# Nanobody design against a DUF1653 domain protein

The target was a DUF1653 domain-containing protein from Peptostreptococcaceae. The site examined combined a short strand near its N-terminus with the helical region and tail at its C-terminus.

Target sequence: MLNKLAQNQFVKITKPHKDYVEYGIVTKTNHDENEYEILYMGFLNQNGEFLSYPTEVQRLLERLKITDGIFEEVKEAKIRRKMNKWMDENFDKVVREFH

Starting nanobody: QVQLQESGGGVVGPGGSLRLACAFSGRTSGINHAAWFRQTPGEERDFVAAINPRTGRISYGDFVEGRFTITRDNAKNTVNLQMNFLKPEDTADYYCAAIASFDTGSFTFYWGQGTQVTVSS

Backbone model:
């Protein structure tokens, strides 16, 4: 059973064959297709520092099946604070992707 | 908890003006952004305007084309949308949204009930 994530929830994404963990927000859930629409924000480097991607919205959106990876709540408060800061700084660029 | 109440919708002829207001109540100190969206039946919500009261940054949907102005009155906890030069295409339910970014592991939208704007020729 995969975790059930809600729209507008921060998410930690681990994919096969990637050696880094990505972070983003669920912009849409599609229960009929077992899919999330994810707006990526960034990843953790080797030192545990959150590094954001360039904010080019078309390149940060991806639809993923729940089988495409491991999707988890972001439980680390330090990471959530950085994700909140990212959203505050980029809200006007990404607001159209929220439902 | 944030509650939103829209007002100011109505019927107007093409080229007319309306002023929408959104009143916020509850835990308003945590709101980082306020926005207006609109929706016609059977379609997804479409972005109209947003304002960040902390930085003063404002953004508009492309269809606005300089016709609408969003303002915030922090003393009254309201966000207003002045809509000028209205077109029949602007007919929709208009929704106010408030966005809190610091309280949870989620980016939370609080939505109002909507106010109808009808532009009839």
């Amino acid at each position: 059973m995969l975790n059930k994530l809600a729209q507008n929830q921060f998410v930690k994404i681990t994919k096969p064959h990637k050696d880094y963990v990505e972070y983003g927000i669920v912009t849409k859930t599609n229960h009929d297709e077992n899919e999330y629409e994810i707006l990526y924000m960034g990843f953790l480097n080797q030192n545990g520092e959150f590094l954001s991607y360039p904010t080019e919205v078309q390149r940060l959106l991806e639809r993923l099946k729940i089988t495409d990876g491991i999707f988890e709540e972001v439980k680390e408060a330090k990471i959530r604070r950085k994700m909140n800061k990212w959203m505050d700084e980029n809200f006007d660029k990404v607001v159209r992707e929220f439902h | 908890q944030v509650q939103l109440q829209e007002s100011g919708g109505g019927v107007v002829g093409p080229g007319g003006s309306l002023r929408l207001a959104c009143a916020f109540s509850g835990r308003t100190s945590g709101i980082n952004h306020a926005a207006w969206f609109r929706q016609t039946p059977g379609e997804e919500r479409d972005f109209v305007a947003a304002i960040n009261p902390r930085t003063g940054r404002i953004s508009y949907g492309d269809f606005v084309e300089g016709r609408f102005t969003i303002t915030r009155d922090n003393a009254k906890n309201t966000v207003n949308l002045q809509m000028n030069f209205l077109k029949p295409e602007d007919t929709a339910d208009y929704y106010c949204a408030a966005i809190a970014s610091f309280d949870t592991g989620s980016f939370t939208f609080y939505w109002g009930q909507g106010t109808q704007v009808t532009v009839s020729s």

The structures were predicted, and every statement about binding rests on calculations from them, with nothing measured. Residues are numbered sequentially along each chain, without an antibody numbering scheme. A script chose the substitutions, all in the nanobody, and each variant was compared with the baseline, the best design up to that point.

## 1. S59N and F109Y

The starting nanobody could not be placed reliably on the target, so S59 in CDR2 and F109 in CDR3 had no known partners. Substituting both was predicted to be neutral. The placement stayed uncertain, and neither change was kept.

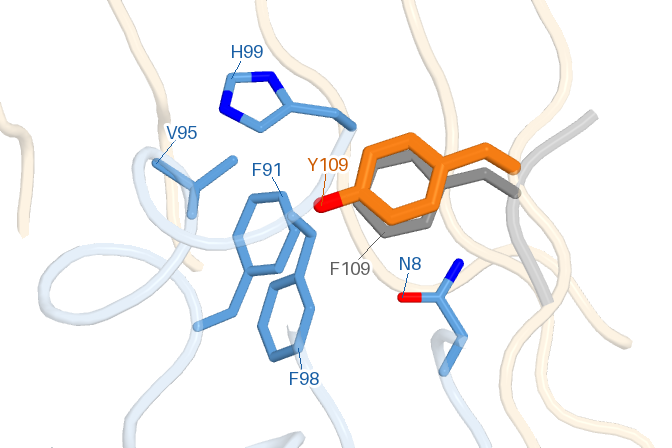
F109Y near target F91, V95 and F98, with the old side chain gray, the new one orange and target residues blue. Throughout, dashed lines are the polar contacts of just the one model drawn; some don't hold up in repeat predictions, and the text doesn't count them.

## 2. R57G

R57G removed a long, positive CDR2 side chain with no established contacts. Predicted binding was essentially unchanged. The complex remained unresolved, and the baseline kept its arginine.

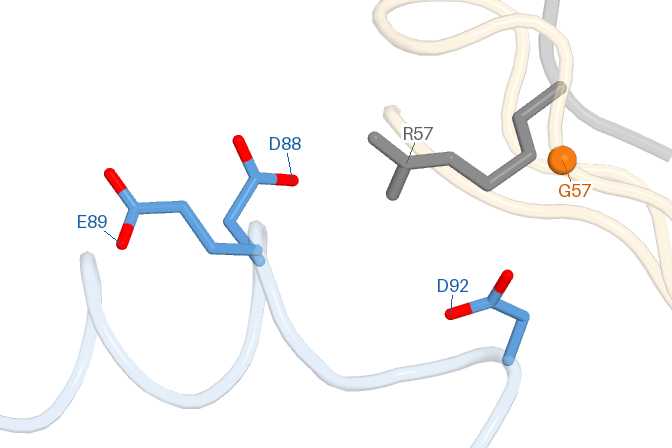
R57G with target D88, E89 and D92.

## 3. F102Y and G105S

Two CDR3 residues without assignable partners each gained a hydroxyl group. The variant was a poorer predicted binder and was dropped. It offered no dependable structure to explain why.

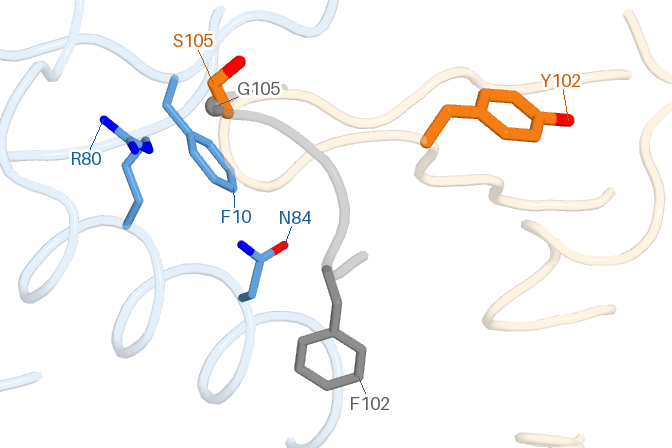
F102Y and G105S near target F10, R80 and N84.

## 4. N52Y and F107H

N52 in CDR2 became a large aromatic residue and F107 in CDR3 a more polar one, neither having had defined contacts. The pair was computed to be unfavorable and was discarded. With docking still uncertain, the cause was unclear.

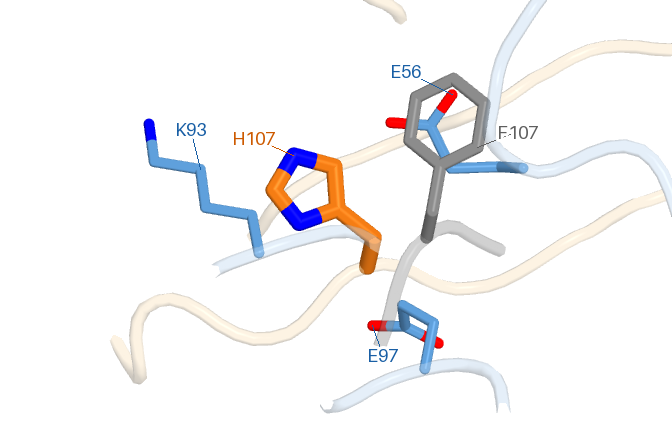
F107H near target E56, K93 and E97, with the old binder laid onto the new pose.

## 5. G105L and F109H

These CDR3 substitutions added bulk at 105 and polarity at 109, where the contacts were still unknown. Predicted binding was weaker, so the starting design stayed. No trustworthy complex emerged to implicate either change.

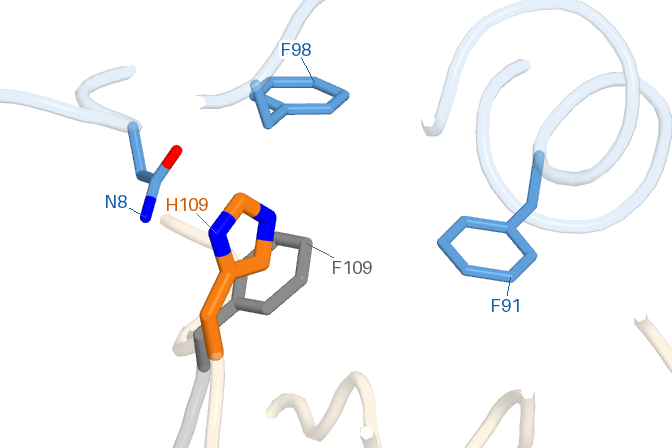
F109H beside target N8, F91 and F98.

## 6. F102V

A small branched side chain replaced F102 of CDR3, which had no identified partner. This was predicted to be harmless but brought no gain, and it was not kept. The valine made no consistent contact with the target.

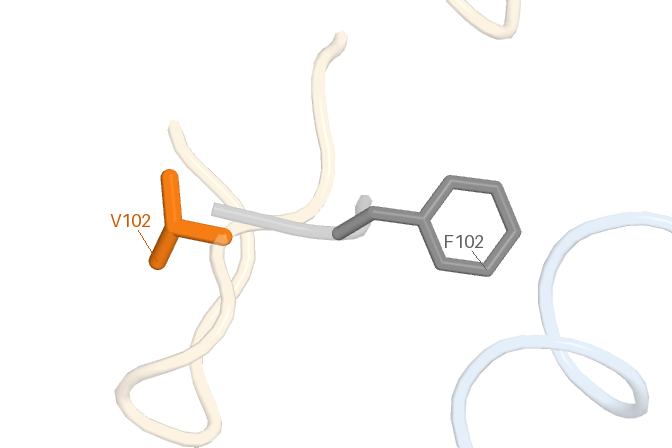
F102V, with the old binder laid onto the new pose and no target residue close enough to draw.

## 7. H33Y

H33 in CDR1, also without assignable contacts, became tyrosine. Predicted binding was stronger, and this variant became the baseline.

The nanobody now had a defined position. Y33 hydrogen-bonded to the backbone of target M87 and D88 and to the D88 side chain, while resting against D88 and F91. Tyrosine probably suited this helix because its ring could cover nonpolar surface while its hydroxyl reached polar groups beyond the range of histidine.

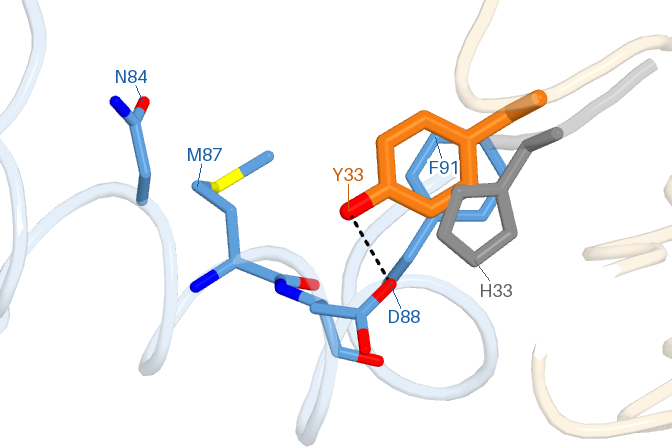
H33Y with target N84, M87, D88 and F91.

## 8. N52F and R57L

Both CDR2 residues became hydrophobic. N52 had hydrogen-bonded to target D88, while R57 had bonded to the backbone of target D88 and E89 and lain against E89. The pair was predicted to be strongly deleterious and was rejected.

The model no longer settled on a binding position. Losing hydrogen-bond donors beside an acidic patch was a plausible cause, though the two effects could not be separated.

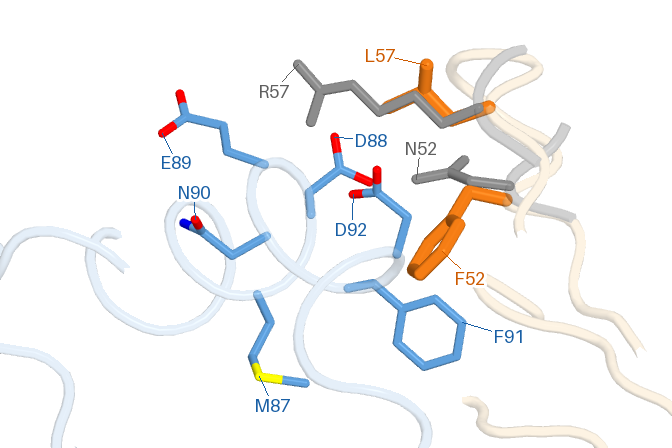
N52F and R57L near target D88, E89 and F91, with the variant laid onto the earlier pose.

## 9. T104S and F107Y

In CDR3, T104 had only grazed target R80. F107 had shared a backbone hydrogen bond with target N8 and nestled against F10 and M87. The doubly substituted variant was a better predicted binder and became the baseline.

S104 still just brushed R80. Y107 preserved the phenylalanine's contacts, reached target I25 and added a hydrogen bond to N84. That made the new hydroxyl a likely contributor, although neither substitution was tested alone.

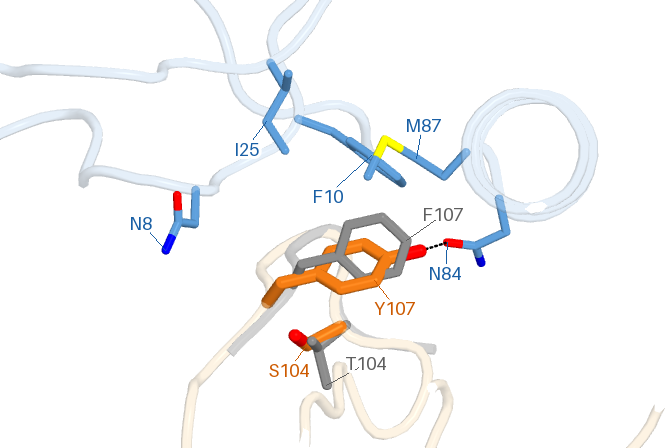
T104S and F107Y with target N8, F10, I25, N84 and M87.

## 10. F109Y

This CDR3 substitution returned on its own, at a residue that now lay against target F98 and H99. It was predicted to be harmful and was not kept.

Y109 touched target N8 and F98 but lost H99 and gained no hydrogen bond. The hydroxyl may have shifted the ring without compensation, a cost that could have gone unseen in the first variant, which lacked a defined interface.

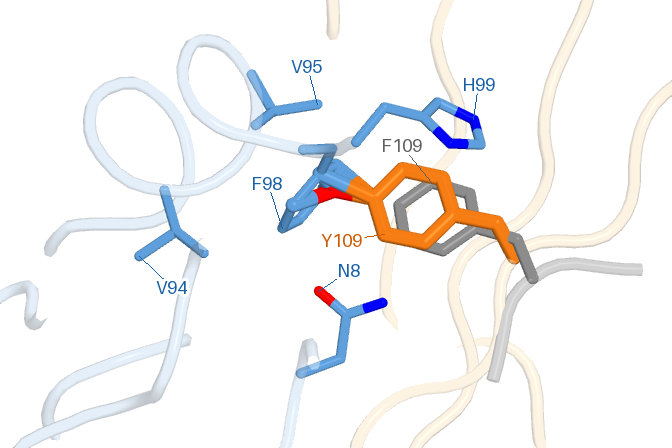
F109Y among target N8, V95, F98 and H99.

## 11. S59E

S59 in CDR2 had sat against target D92. With glutamate there, predicted binding was much weaker, and serine stayed. The docking became unreliable, plausibly because a new negative charge faced the aspartate.

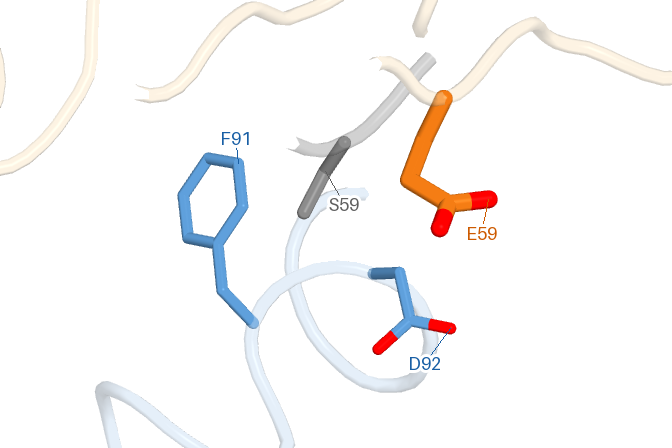
S59E beside target F91 and D92.

## 12. N52L and R57Q

In this baseline, N52 hydrogen-bonded to target D88, while R57 only skimmed D88 and E89. Replacing both was computed to be highly unfavorable, and the variant was dropped.

No dependable complex remained. Glutamine kept 57 polar, but this pair, like N52F with R57L, removed both the asparagine's hydrogen bond and a positive charge. Either loss could have mattered.

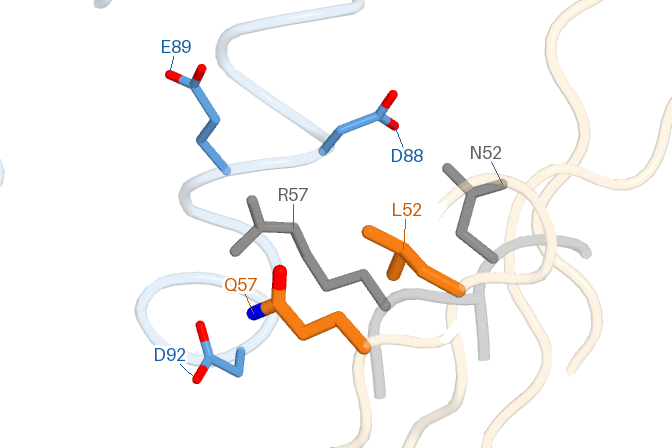
N52L and R57Q near target D88, E89 and D92.

## 13. Y33K and Y107F

Nanobody Y33 had bonded to the backbone of target M87 and D88 and leaned on F91. Y107 had touched target F10, I25 and M87, with hydrogen bonds to N8 and N84. Replacing both gave a far poorer predicted binder, which was discarded.

Its placement was uncertain. An earlier baseline had docked with F107, which suggested that losing Y33 was the larger problem.

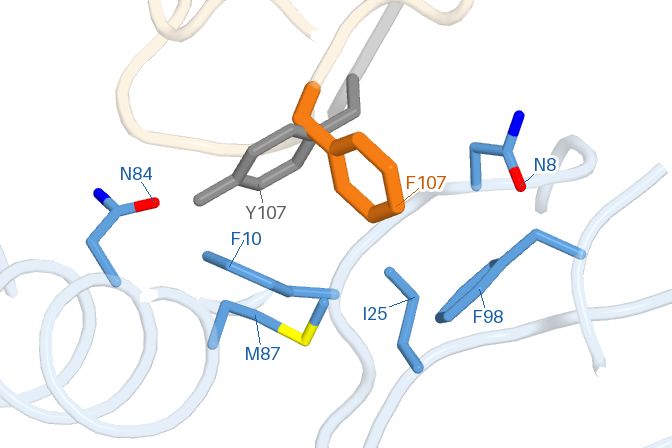
Y107F with target N8, F10, I25, N84 and M87.

## 14. Y33L

Leucine replaced nanobody Y33, the residue spanning target M87, D88 and F91. The change was predicted to be severely harmful, so tyrosine remained.

The defined binding position disappeared. Hydrophobicity alone was apparently insufficient, since leucine had neither the ring nor the hydroxyl for bonding to the target's backbone.

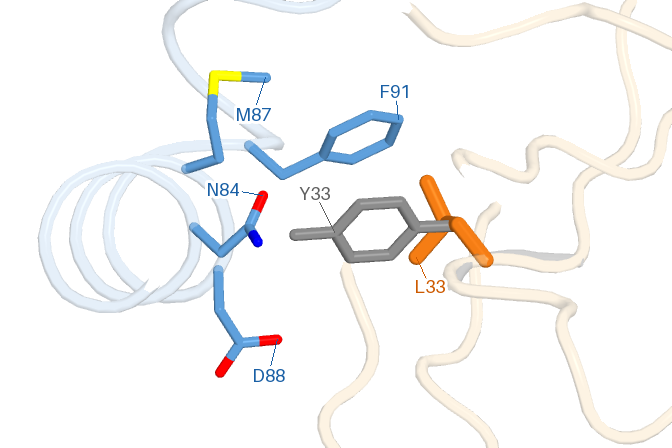
Y33L near target M87, D88 and F91, with the variant laid onto the earlier pose.

## 15. T55K

T55 in CDR2 had made only marginal contact with target D88. Lysine made predicted binding far weaker and was rejected.

The complex could no longer be modelled with confidence. The contacts did not explain this, since a positive charge might have been expected to suit D88.

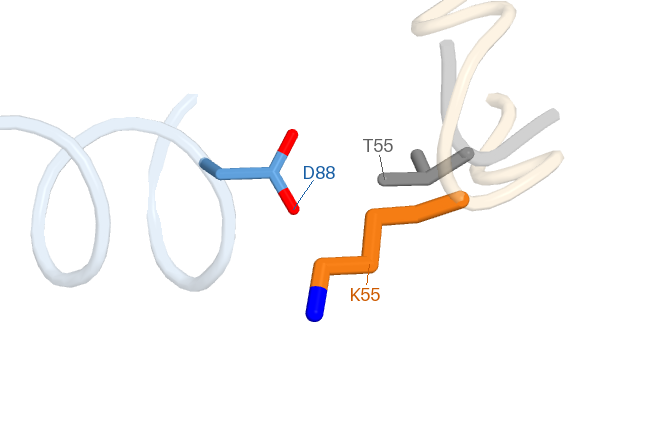
T55K beside target D88, with the variant laid onto the earlier pose.

## 16. G105A

G105 in CDR3 had formed a backbone hydrogen bond with the backbone of target F10. Adding a methyl group was predicted to be beneficial, giving a new baseline.

A105 kept that bond. Elsewhere, nanobody Y33, F37 and N52 gained contacts with target M87, V95 and F91, respectively. Alanine may have steadied the loop. The larger serine and leucine had appeared only in paired substitutions before docking was established, so they set no clear size limit.

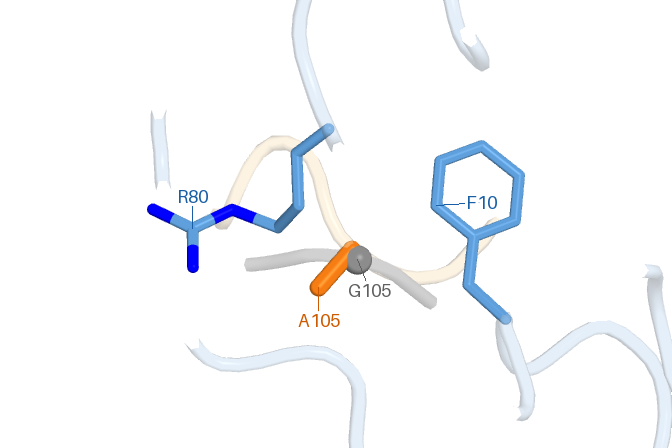
G105A with target F10 and R80.

## 17. A35P

A35, at the end of CDR1, had lightly touched target V95. The proline variant was a poorer predicted binder and was set aside.

P35 pressed more fully against V95, and nanobody Y107 regained target I25. However, nanobody N52 and R57 lost contact with target F91, and S59 lost a hydrogen bond to target R96. Proline may have distorted its strand and displaced neighboring CDR2.

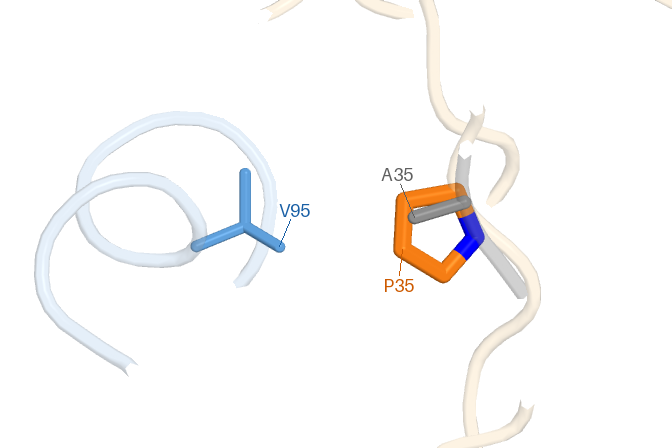
A35P beside target V95.

## 18. P53A and S106T

P53 in CDR2 had no persistent target contact, and S106 in CDR3 lay against target Q9. Together the substitutions were predicted to be helpful, and both were kept.

A53 still had no steady partner, and T106 remained on Q9. Nanobody Y33 traded its packing against target M87 and D88 for V94 and V95 and regained a hydrogen bond to the M87 backbone, while S59 left target D92. The interface seemed to have resettled, though neither substitution could be credited individually.

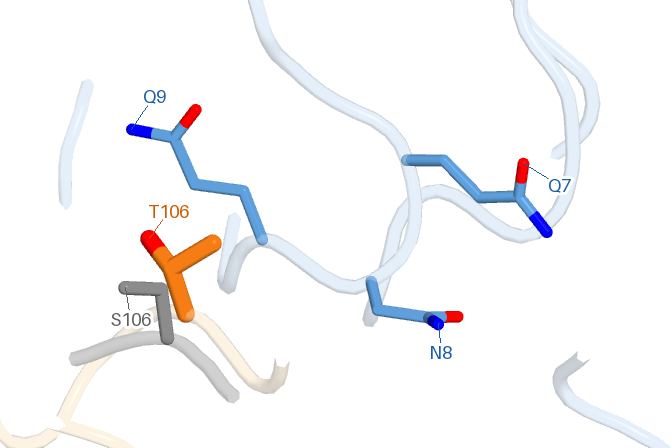
S106T with target Q7, N8 and Q9.

## The resulting design

The best design carried H33Y, P53A, T104S, G105A, S106T and F107Y. Its predicted binding was far stronger than that of the start, and its interface was modelled with confidence.

Final nanobody: QVQLQESGGGVVGPGGSLRLACAFSGRTSGINYAAWFRQTPGEERDFVAAINARTGRISYGDFVEGRFTITRDNAKNTVNLQMNFLKPEDTADYYCAAIASFDSATYTFYWGQGTQVTVSS

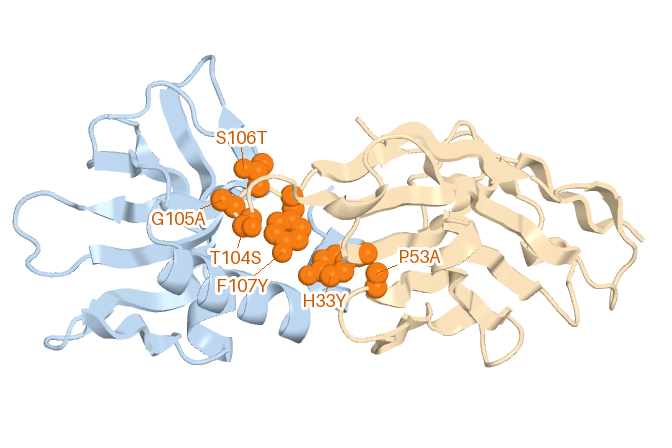
The final complex, with the target pale blue, the binder pale orange and side chains that differ from the start as orange spheres.

## What the predictions favored

The clearest preference was for tyrosine at nanobody position 33, hydrogen-bonding to target M87 and D88 while covering F91, V94 and V95. Around target D88, the predictions favored a polar CDR2: N52 supplied a hydrogen bond, R54 a salt bridge, T55 a close contact and R57 a bond to the target's backbone.

In CDR3, they favored alanine at 105 and an aromatic residue at 107, whose backbones paired with target F10 and N8. Tyrosine at 107 also reached target N84. Phenylalanine was preferred to tyrosine at 109, against target V95, F98 and H99. Framework F37, F47 and W111 extended the nonpolar cover over this end of the target, though they were never varied.

The predictions disfavored leucine at nanobody position 33, proline at 35, lysine at 55, glutamate at 59 near target D92, and the tested joint replacements of N52 and R57.